Substitutions in a minibinder against a phosphoribosyltransferase family protein

The target is a phosphoribosyltransferase family protein from Actinomycetes.

Target sequence: MIRDSVLNEIAESMPITFPEGHHDLWRIYSDGNRLRRLIEILVAPFRSDVDIIVGGEARGFLLGGMAALHLGIPFVPVRKPGTFLPGSKLTCMSDPDWEQKQTLFSIQKHAIQPNQRALIVDDWYTTGSQAKALQQLIQRAGGSCVGVAVIVEEGDDMLGQRIGPLHALLRWQDSSGEFSVSPFNRLHFTLA

Starting binder sequence: MTLDMKIDIDPNDDPEDIILELTEGINFLEFLKDEAEKNGGDPEFIASVDAAIKKIEEAKKQYQ

Here is the predicted structure of the unmutated complex.
């Protein structure tokens, strides 16, 4: 059981569905007070160290837009193939995911100014292939990535995920079928 | 190459949750240090891990 009442409420807003076995990630948005609290704690470690929020479609637009509004800073949408994005673009192909799929991500070339510090925001983190592609886009635009903030990190082996800019509120373990508080949401490790 | 670490503690958090995470952080860093020492690792990296452990240990004392 999660002792923190806010984190427990957030975890309970993402019920696993049957028979599919996937979480319903849309209930998070149904309570305005919960959503405000979620956004506050999601970006709290970065509030003084970030100039822009970067988020991918679709749910990253929702969370990223709200995070940007909360901090009073710009939001940079990341688009996928099959959508119109006007003007000059920067693109990056992700590494293959668990289904061996790759995604080409795009931003408008002018969306990020040189030396801007960017926070990536999303709801769920597994392999990090999307986050890595977005980090490369930010760097190519002349910015720097100060972190990746997600609601849930998923996995049973977290050692390989602990060195890097990942900040997660909750952890989902397939082996236990439970959410827990992320063991490192107060400690952040990076390599220099 | 060095390891950098940032500690972000909300003063309103439950001290028991803080202590648990700081303890798990020390365990993780000790694992990294042991692996680096076994493999003839970079002394600069090992020193940065030790510094991070000390920083966590100092922070942990405030909650005991």
């Amino acid at each position: 059981m999660i002792r923190d009442s806010v984190l427990n409420e957030i975890a309970e807003s993402m019920p696993i569905t049957f028979p599919e076995g996937h979480h319903d990630l849309w209930r998070i948005y149904s309570d305005g007070n919960r959503l405000r609290r979620l956004i506050e704690i999601l970006v709290a470690p970065f509030r003084s160290d970030v100039d822009i929020i970067v988020g991918g479609e679709a749910r990253g637009f929702l969370l990223g837009g709200m995070a940007a509004l909360h901090l009073g800073i710009p939001f940079v949408p990341v688009r996928k193939p099959g959508t119109f994005l006007p003007g000059s673009k920067l693109t990056c192909m992700s590494d293959p995911d668990w289904e061996q799929k790759q995604t080409l991500f795009s931003i408008q070339k002018h969306a990020i100014q040189p030396n801007q510090r960017a926070l990536i925001v999303d709801d769920w983190y597994t392999t990090g292939s999307q986050a890595k592609a977005l980090q490369q886009l930010i760097q190519r635009a002349g910015g720097s990535c100060v972190g990746v903030a997600v609601i849930v990190e998923e996995g049973d082996d977290m050692l390989g995920q602990r060195i890097g800019p990942l900040h997660a509120l909750l952890r989902w373990q397939d082996s236990s079928g439970e959410f827990s508080v992320s063991p490192f949401n107060r400690l952040h490790f990076t390599l220099a | 190459m060095t390891l950098d670490m940032k500690i972000d503690i909300d003063p309103n958090d439950d001290p028991e949750d803080i202590i648990l995470e700081l303890t798990e952080g020390i365990n993780f860093l000790e694992f990294l240090k042991d692996e680096a020492e076994k493999n003839g690792g970079d002394p600069e990296f090992i020193a940065s891990v030790d510094a991070a452990i000390k920083k966590i240990e100092e922070a942990k004392k405030q909650y005991q």

All structures and binding effects described here were predicted by computer, and none was measured in an experiment.

The first mutant was Lys6Asn + Glu21Ser + Phe28Val + Leu29Trp. Binder Lys6 and Glu21 had formed salt bridges with target Asp49 and Arg186, respectively, while Phe28 and Leu29 lay against target Phe189. The modeled complex suggested looser binding than for the starting design, which remained the baseline, the best design so far. No reliable pose emerged. Losing charge pairs and an aromatic ring together may have been too costly.

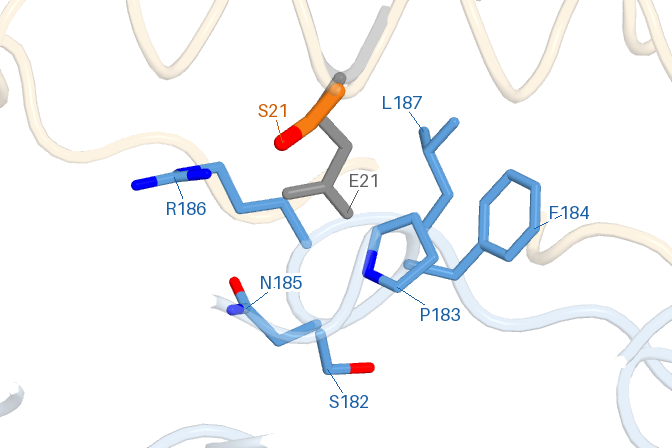
Glu21Ser laid onto the earlier pose near target residues Ser182 to Leu187, with the old side chain gray, the new one orange and the target blue. These views use one predicted model apiece and draw its polar contacts as dashes; only those that persist from model to model count as bonds in the text.

Next came Asp4Glu + Glu24Met + Phe31Ser + Ile56Leu. Binder Asp4 had shared a backbone hydrogen bond with target Thr190, Glu24 grazed Pro183 and Phe184, Phe31 touched Leu159, and Ile56 touched Leu187. This mutant was predicted to grip the target better and became the baseline. Glu4 added contact with target Ala192, Met24 settled against Pro183, Leu56 stayed on Leu187, and Ser31 made no lasting contact. Methionine may suit that nonpolar surface better than glutamate, though its effect was not isolated.

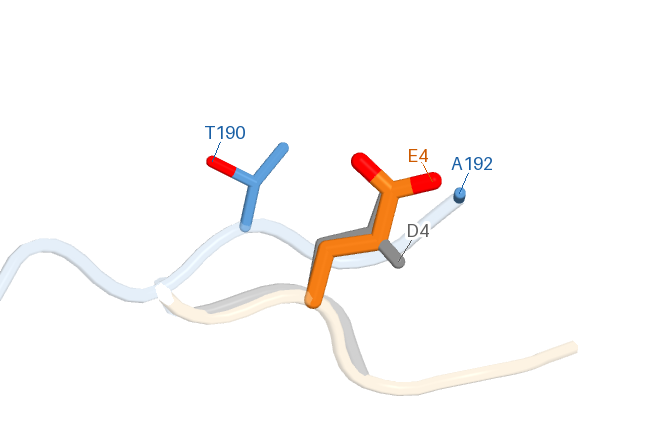
Asp4Glu by target Thr190 and Ala192, with the old binder laid onto the new pose.

In Lys6Tyr + Ile7Ala + Glu16Asp, binder Lys6 had been paired with the backbone of target His188, Ile7 rested on Leu187, and Glu16 had no steady partner. The predicted verdict was impaired binding, and the baseline stayed. The complex could not be modeled with confidence. Alanine would cover less of target Leu187 than isoleucine, which may have contributed.

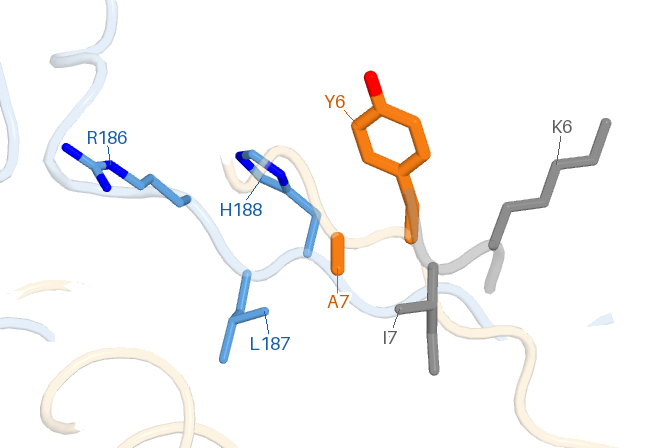
Lys6Tyr and Ile7Ala near target Arg186, Leu187 and His188.

Asn27Gln + Phe28Ile + Leu56Arg changed a binder asparagine that brushed target Ala44, a ring lying on Phe184 and Phe189, and a leucine touching Leu187. Modeling suggested much looser binding, so the mutant was dropped. Its placement was uncertain. Removing the ring and putting a charge beside a target leucine could each have spoiled hydrophobic packing.

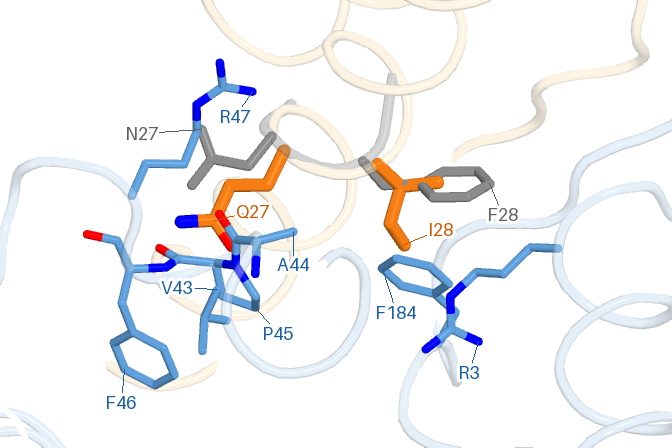
Phe28Ile and Asn27Gln laid onto the earlier pose, near target Ala44, Pro45, Arg47 and Phe184.

The next mutant was Met5Leu + Glu21Asp + Ser31Phe. Binder Met5 had touched target Phe189, Glu21 bridged to Arg186 and hydrogen-bonded to the backbone from Asn185 to Leu187, and Ser31 lacked a stable contact. The predicted grip was far better, and this became the baseline. Leu5 reached both Leu187 and Phe189 of the target, Asp21 kept the salt bridge without the backbone bonds, and the restored Phe31 now lay on Ile41 and Ala44. Binder Met24, Asn27 and Tyr-sized Phe28 also picked up target Phe46, Asp49 and Pro45, respectively. The binder's first helix seemed to have found a better seat, though no single substitution could be credited.

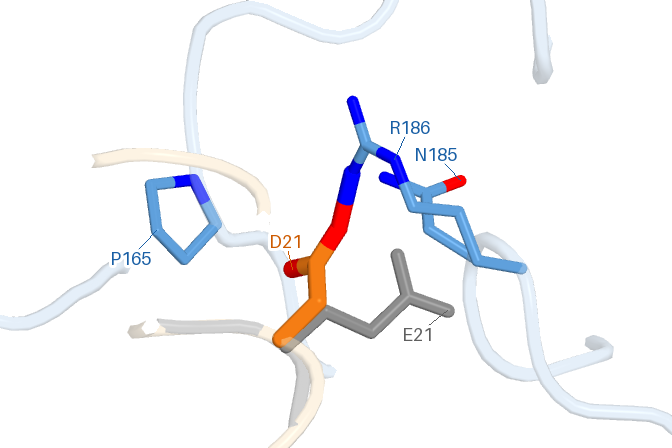
Glu21Asp near target Pro165, Asn185 and Arg186, with the old binder laid onto the new pose.

Asp13Arg + Asp17Glu + Phe28Tyr + Glu35Ser followed. Binder Asp13 and Glu35 had formed salt bridges with target Arg186 and Arg37, Asp17 skimmed Arg186, and Phe28 touched Arg3, Pro45 and Phe184. The computed verdict was severe impairment, leaving the baseline in place. No dependable pose was found. Two bridging acids were gone, and the new Arg13 may have repelled target Arg186.

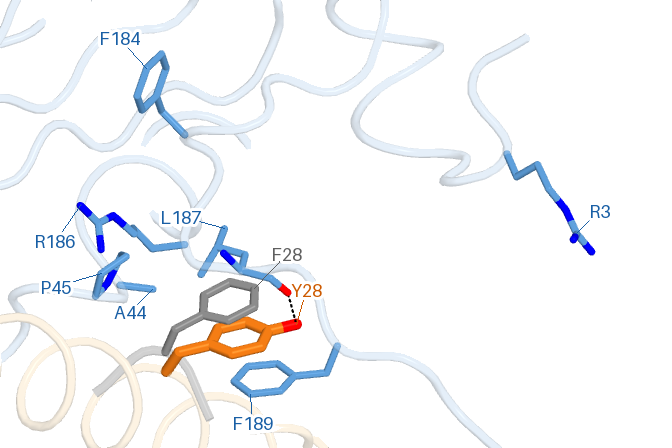
Phe28Tyr with target residues including Arg3, Pro45, Phe184 and Phe189.

Phe28Tyr was then tried alone, on the same binder ring that touched target Arg3, Pro45 and Phe184. The modeled complex suggested tighter binding, and the substitution joined the baseline. Tyr28 kept Pro45 and Phe184 and traded Arg3 for target Met1 and Ile2. The slightly longer aromatic side chain probably fitted this site better. The previous loss therefore likely came from the accompanying substitutions, a reminder that a group can hide a useful member.

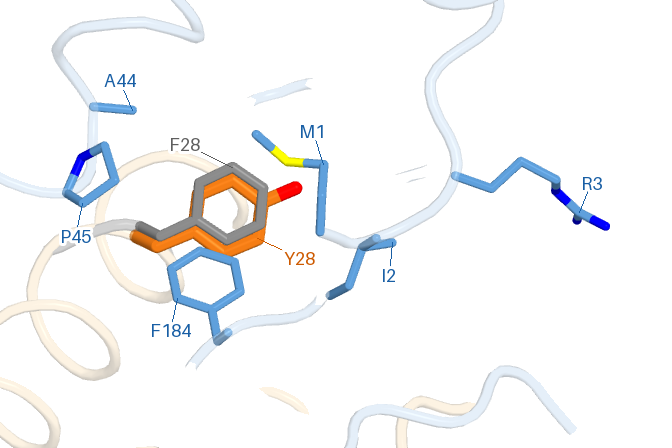
Phe28Tyr among target Met1, Ile2, Arg3, Ala44, Pro45 and Phe184.

In Glu4Ser + Ile18Tyr + Asp21Trp + Tyr28Ile, binder Glu4 had been backbone-bonded to target Thr190, Ile18 and Asp21 engaged Arg186, and Tyr28 lay among Met1, Ile2, Pro45 and Phe184. The mutant was predicted to hold on far worse and was set aside. The model could not place it reliably. Plausible causes were crowding around target Arg186, the lost acid and the missing ring at binder position 28.

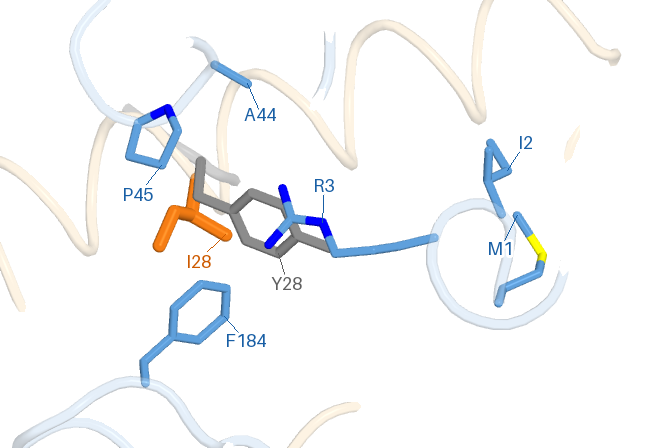
Tyr28Ile with target Met1, Ile2, Arg3, Ala44, Pro45 and Phe184.

Asp34Tyr replaced a binder acid that had formed a salt bridge with target Arg47. The predicted verdict was a large impairment, and Asp34 was kept. Tyr34 found no steady partner, while binder Asn27 lost its packing on Arg47 and Tyr28 shifted from target Ile2 toward Phe189. The charge pair probably helped hold this stretch of helix in position.

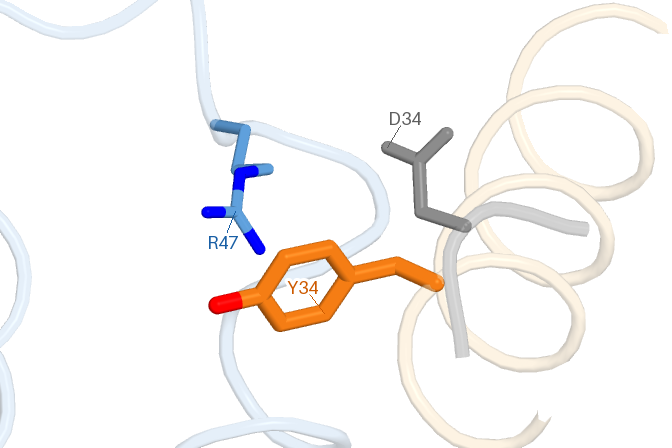
Asp34Tyr beside target Arg47.

Tyr28Val changed only the binder ring nestled against target Met1, Ile2, Pro45 and Phe184. Modeling suggested that it loosened binding greatly, so Tyr28 stayed. No trustworthy pose remained. A short, branched side chain probably could not fill the space that an aromatic ring did, in line with the earlier mutants carrying valine or isoleucine here.

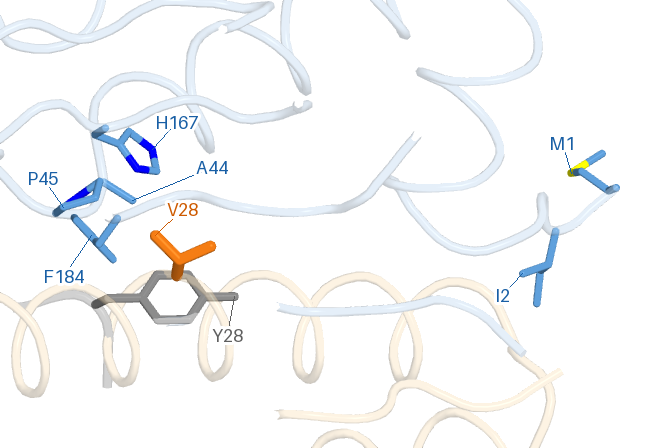
Tyr28Val with target Met1, Ile2, Ala44, Pro45, His167 and Phe184.

Lys33Arg altered a binder residue with no persistent target contact. The predicted grip was about the same, and the baseline was retained. Arg33 made no lasting contact either, so exchanging one positive side chain for another presumably went unnoticed by the target.

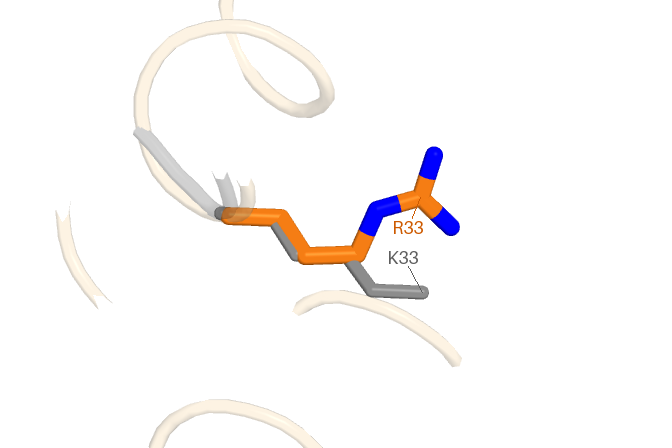
Lys33Arg, with no target residue close enough to be drawn.

Asp21Ser + Asn27Gly + Glu35Gln came next. Binder Asp21 had bridged to target Arg186, Asn27 hydrogen-bonded to Asp49 and the Pro45 backbone, and Glu35 bridged to Arg37 while sitting near the like-charged Glu40. The computed verdict was heavy impairment, and the baseline stood. In a shifted pose, Ser21 hydrogen-bonded to target Arg186, Gly27 only grazed Leu159, and Gln35 had no stable partner. The lost polar anchors had probably kept the helix aligned.

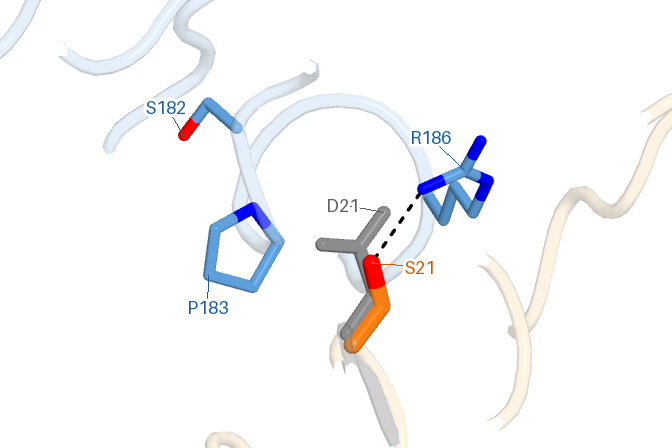
Asp21Ser near target Ser182, Pro183 and Arg186, with the old binder laid onto the new pose.

Asp21Asn swapped the binder acid paired with target Arg186 for an amide of similar size. The modeled complex suggested much weaker binding, and Asp21 was retained. Asn21 only brushed target Pro165, Asn185 and Leu187. Binder Asp13 and Ile18 lost their packing on Arg186, which gained a salt bridge with binder Asp10. With the shape barely altered, the negative charge seemed to be what mattered at position 21.

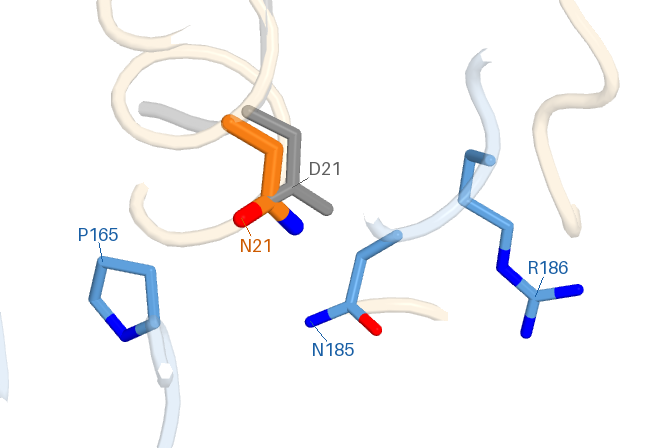
Asp21Asn with target Pro165, Asn185 and Arg186.

In Lys6Ala + Asp8Asn + Asp13Glu, binder Lys6 and Asp8 had made backbone hydrogen bonds with target His188 and Arg186, and Asp13 both lay against Arg186 and bridged to it. The predicted grip was far worse, so the baseline was unchanged. Yet both backbone bonds and the salt bridge survived, although Glu13 no longer packed against the arginine. These small changes in contact did not explain so large a loss.

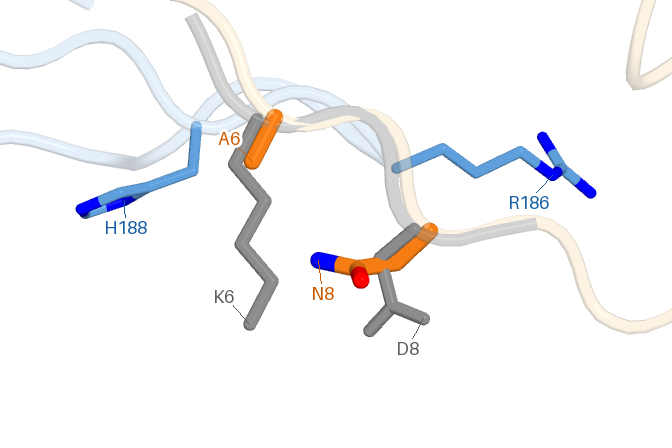
Lys6Ala and Asp8Asn with target Arg186 and His188.

Another mutant was Glu4Lys + Ile7Tyr + Asn27Gln + Glu30Phe. Binder Glu4 had been backbone-bonded to target Thr190, Ile7 touched Leu187, Asn27 engaged Pro45, Arg47 and Asp49, and Glu30 made a hydrogen bond to Arg47 involving the backbone. The predicted verdict was again a large impairment, and the mutant was discarded. The pose moved. Lys4 gained a salt bridge with target Asp49 and Tyr7 stayed on Leu187, but Gln27 and Phe30 had no steady contacts. The new charge pair apparently could not make up for losing hold of the target loop around Arg47.

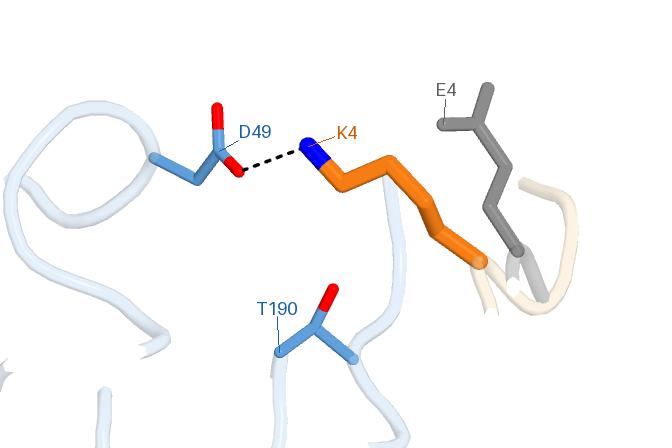
Glu4Lys with target Asp49 and Thr190, with the old binder laid onto the new pose.

The best design overall was the baseline established by Phe28Tyr. It carried Asp4Glu + Met5Leu + Glu21Asp + Glu24Met + Phe28Tyr + Ile56Leu, with Phe31 restored. It was predicted to bind far better than the starting design, and its interface was modeled with confidence.

Final binder sequence: MTLELKIDIDPNDDPEDIILDLTMGINYLEFLKDEAEKNGGDPEFIASVDAAIKKLEEAKKQYQ

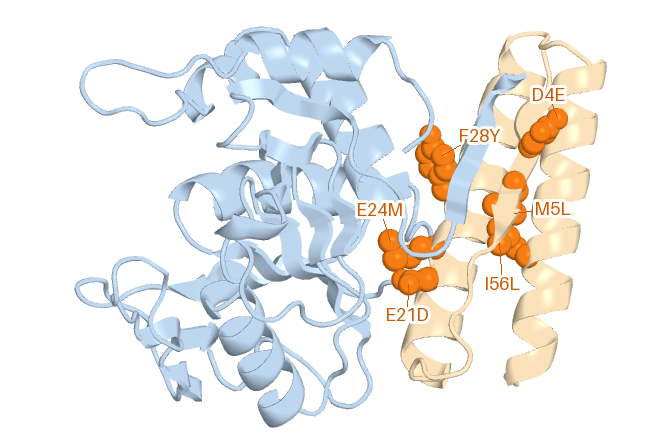
The whole final complex, with the target pale blue, the binder pale orange and the side chains that differ from the start as orange spheres.

Against this target, the predictions favored a binder strand, residues 2 to 8, pairing its backbone with target Arg186 to Ala192, and nonpolar side chains at binder positions 3, 5, 7, 29 and 56 covering target Leu187, Phe189 and Leu191. On the binder's first helix, single substitutions gave the clearest guidance. They favored an aromatic ring at 28, preferably tyrosine, against target Pro45 and Phe184, an acid at 21 for target Arg186, and an acid at 34 for target Arg47.

Support was less direct for binder Met24 on target Pro45 and Phe46, Asn27 bonding to Asp49, Phe31 on Ile41 and Ala44, and Asp13 and Glu35 pairing with Arg186 and Arg37, since these changed only in groups. Binder position 33 tolerated arginine. The predictions argued against aliphatic residues at 28, neutral ones at 21 or 34, and any combination that pulled the helix away from the target loop running from Pro45 to Asp49.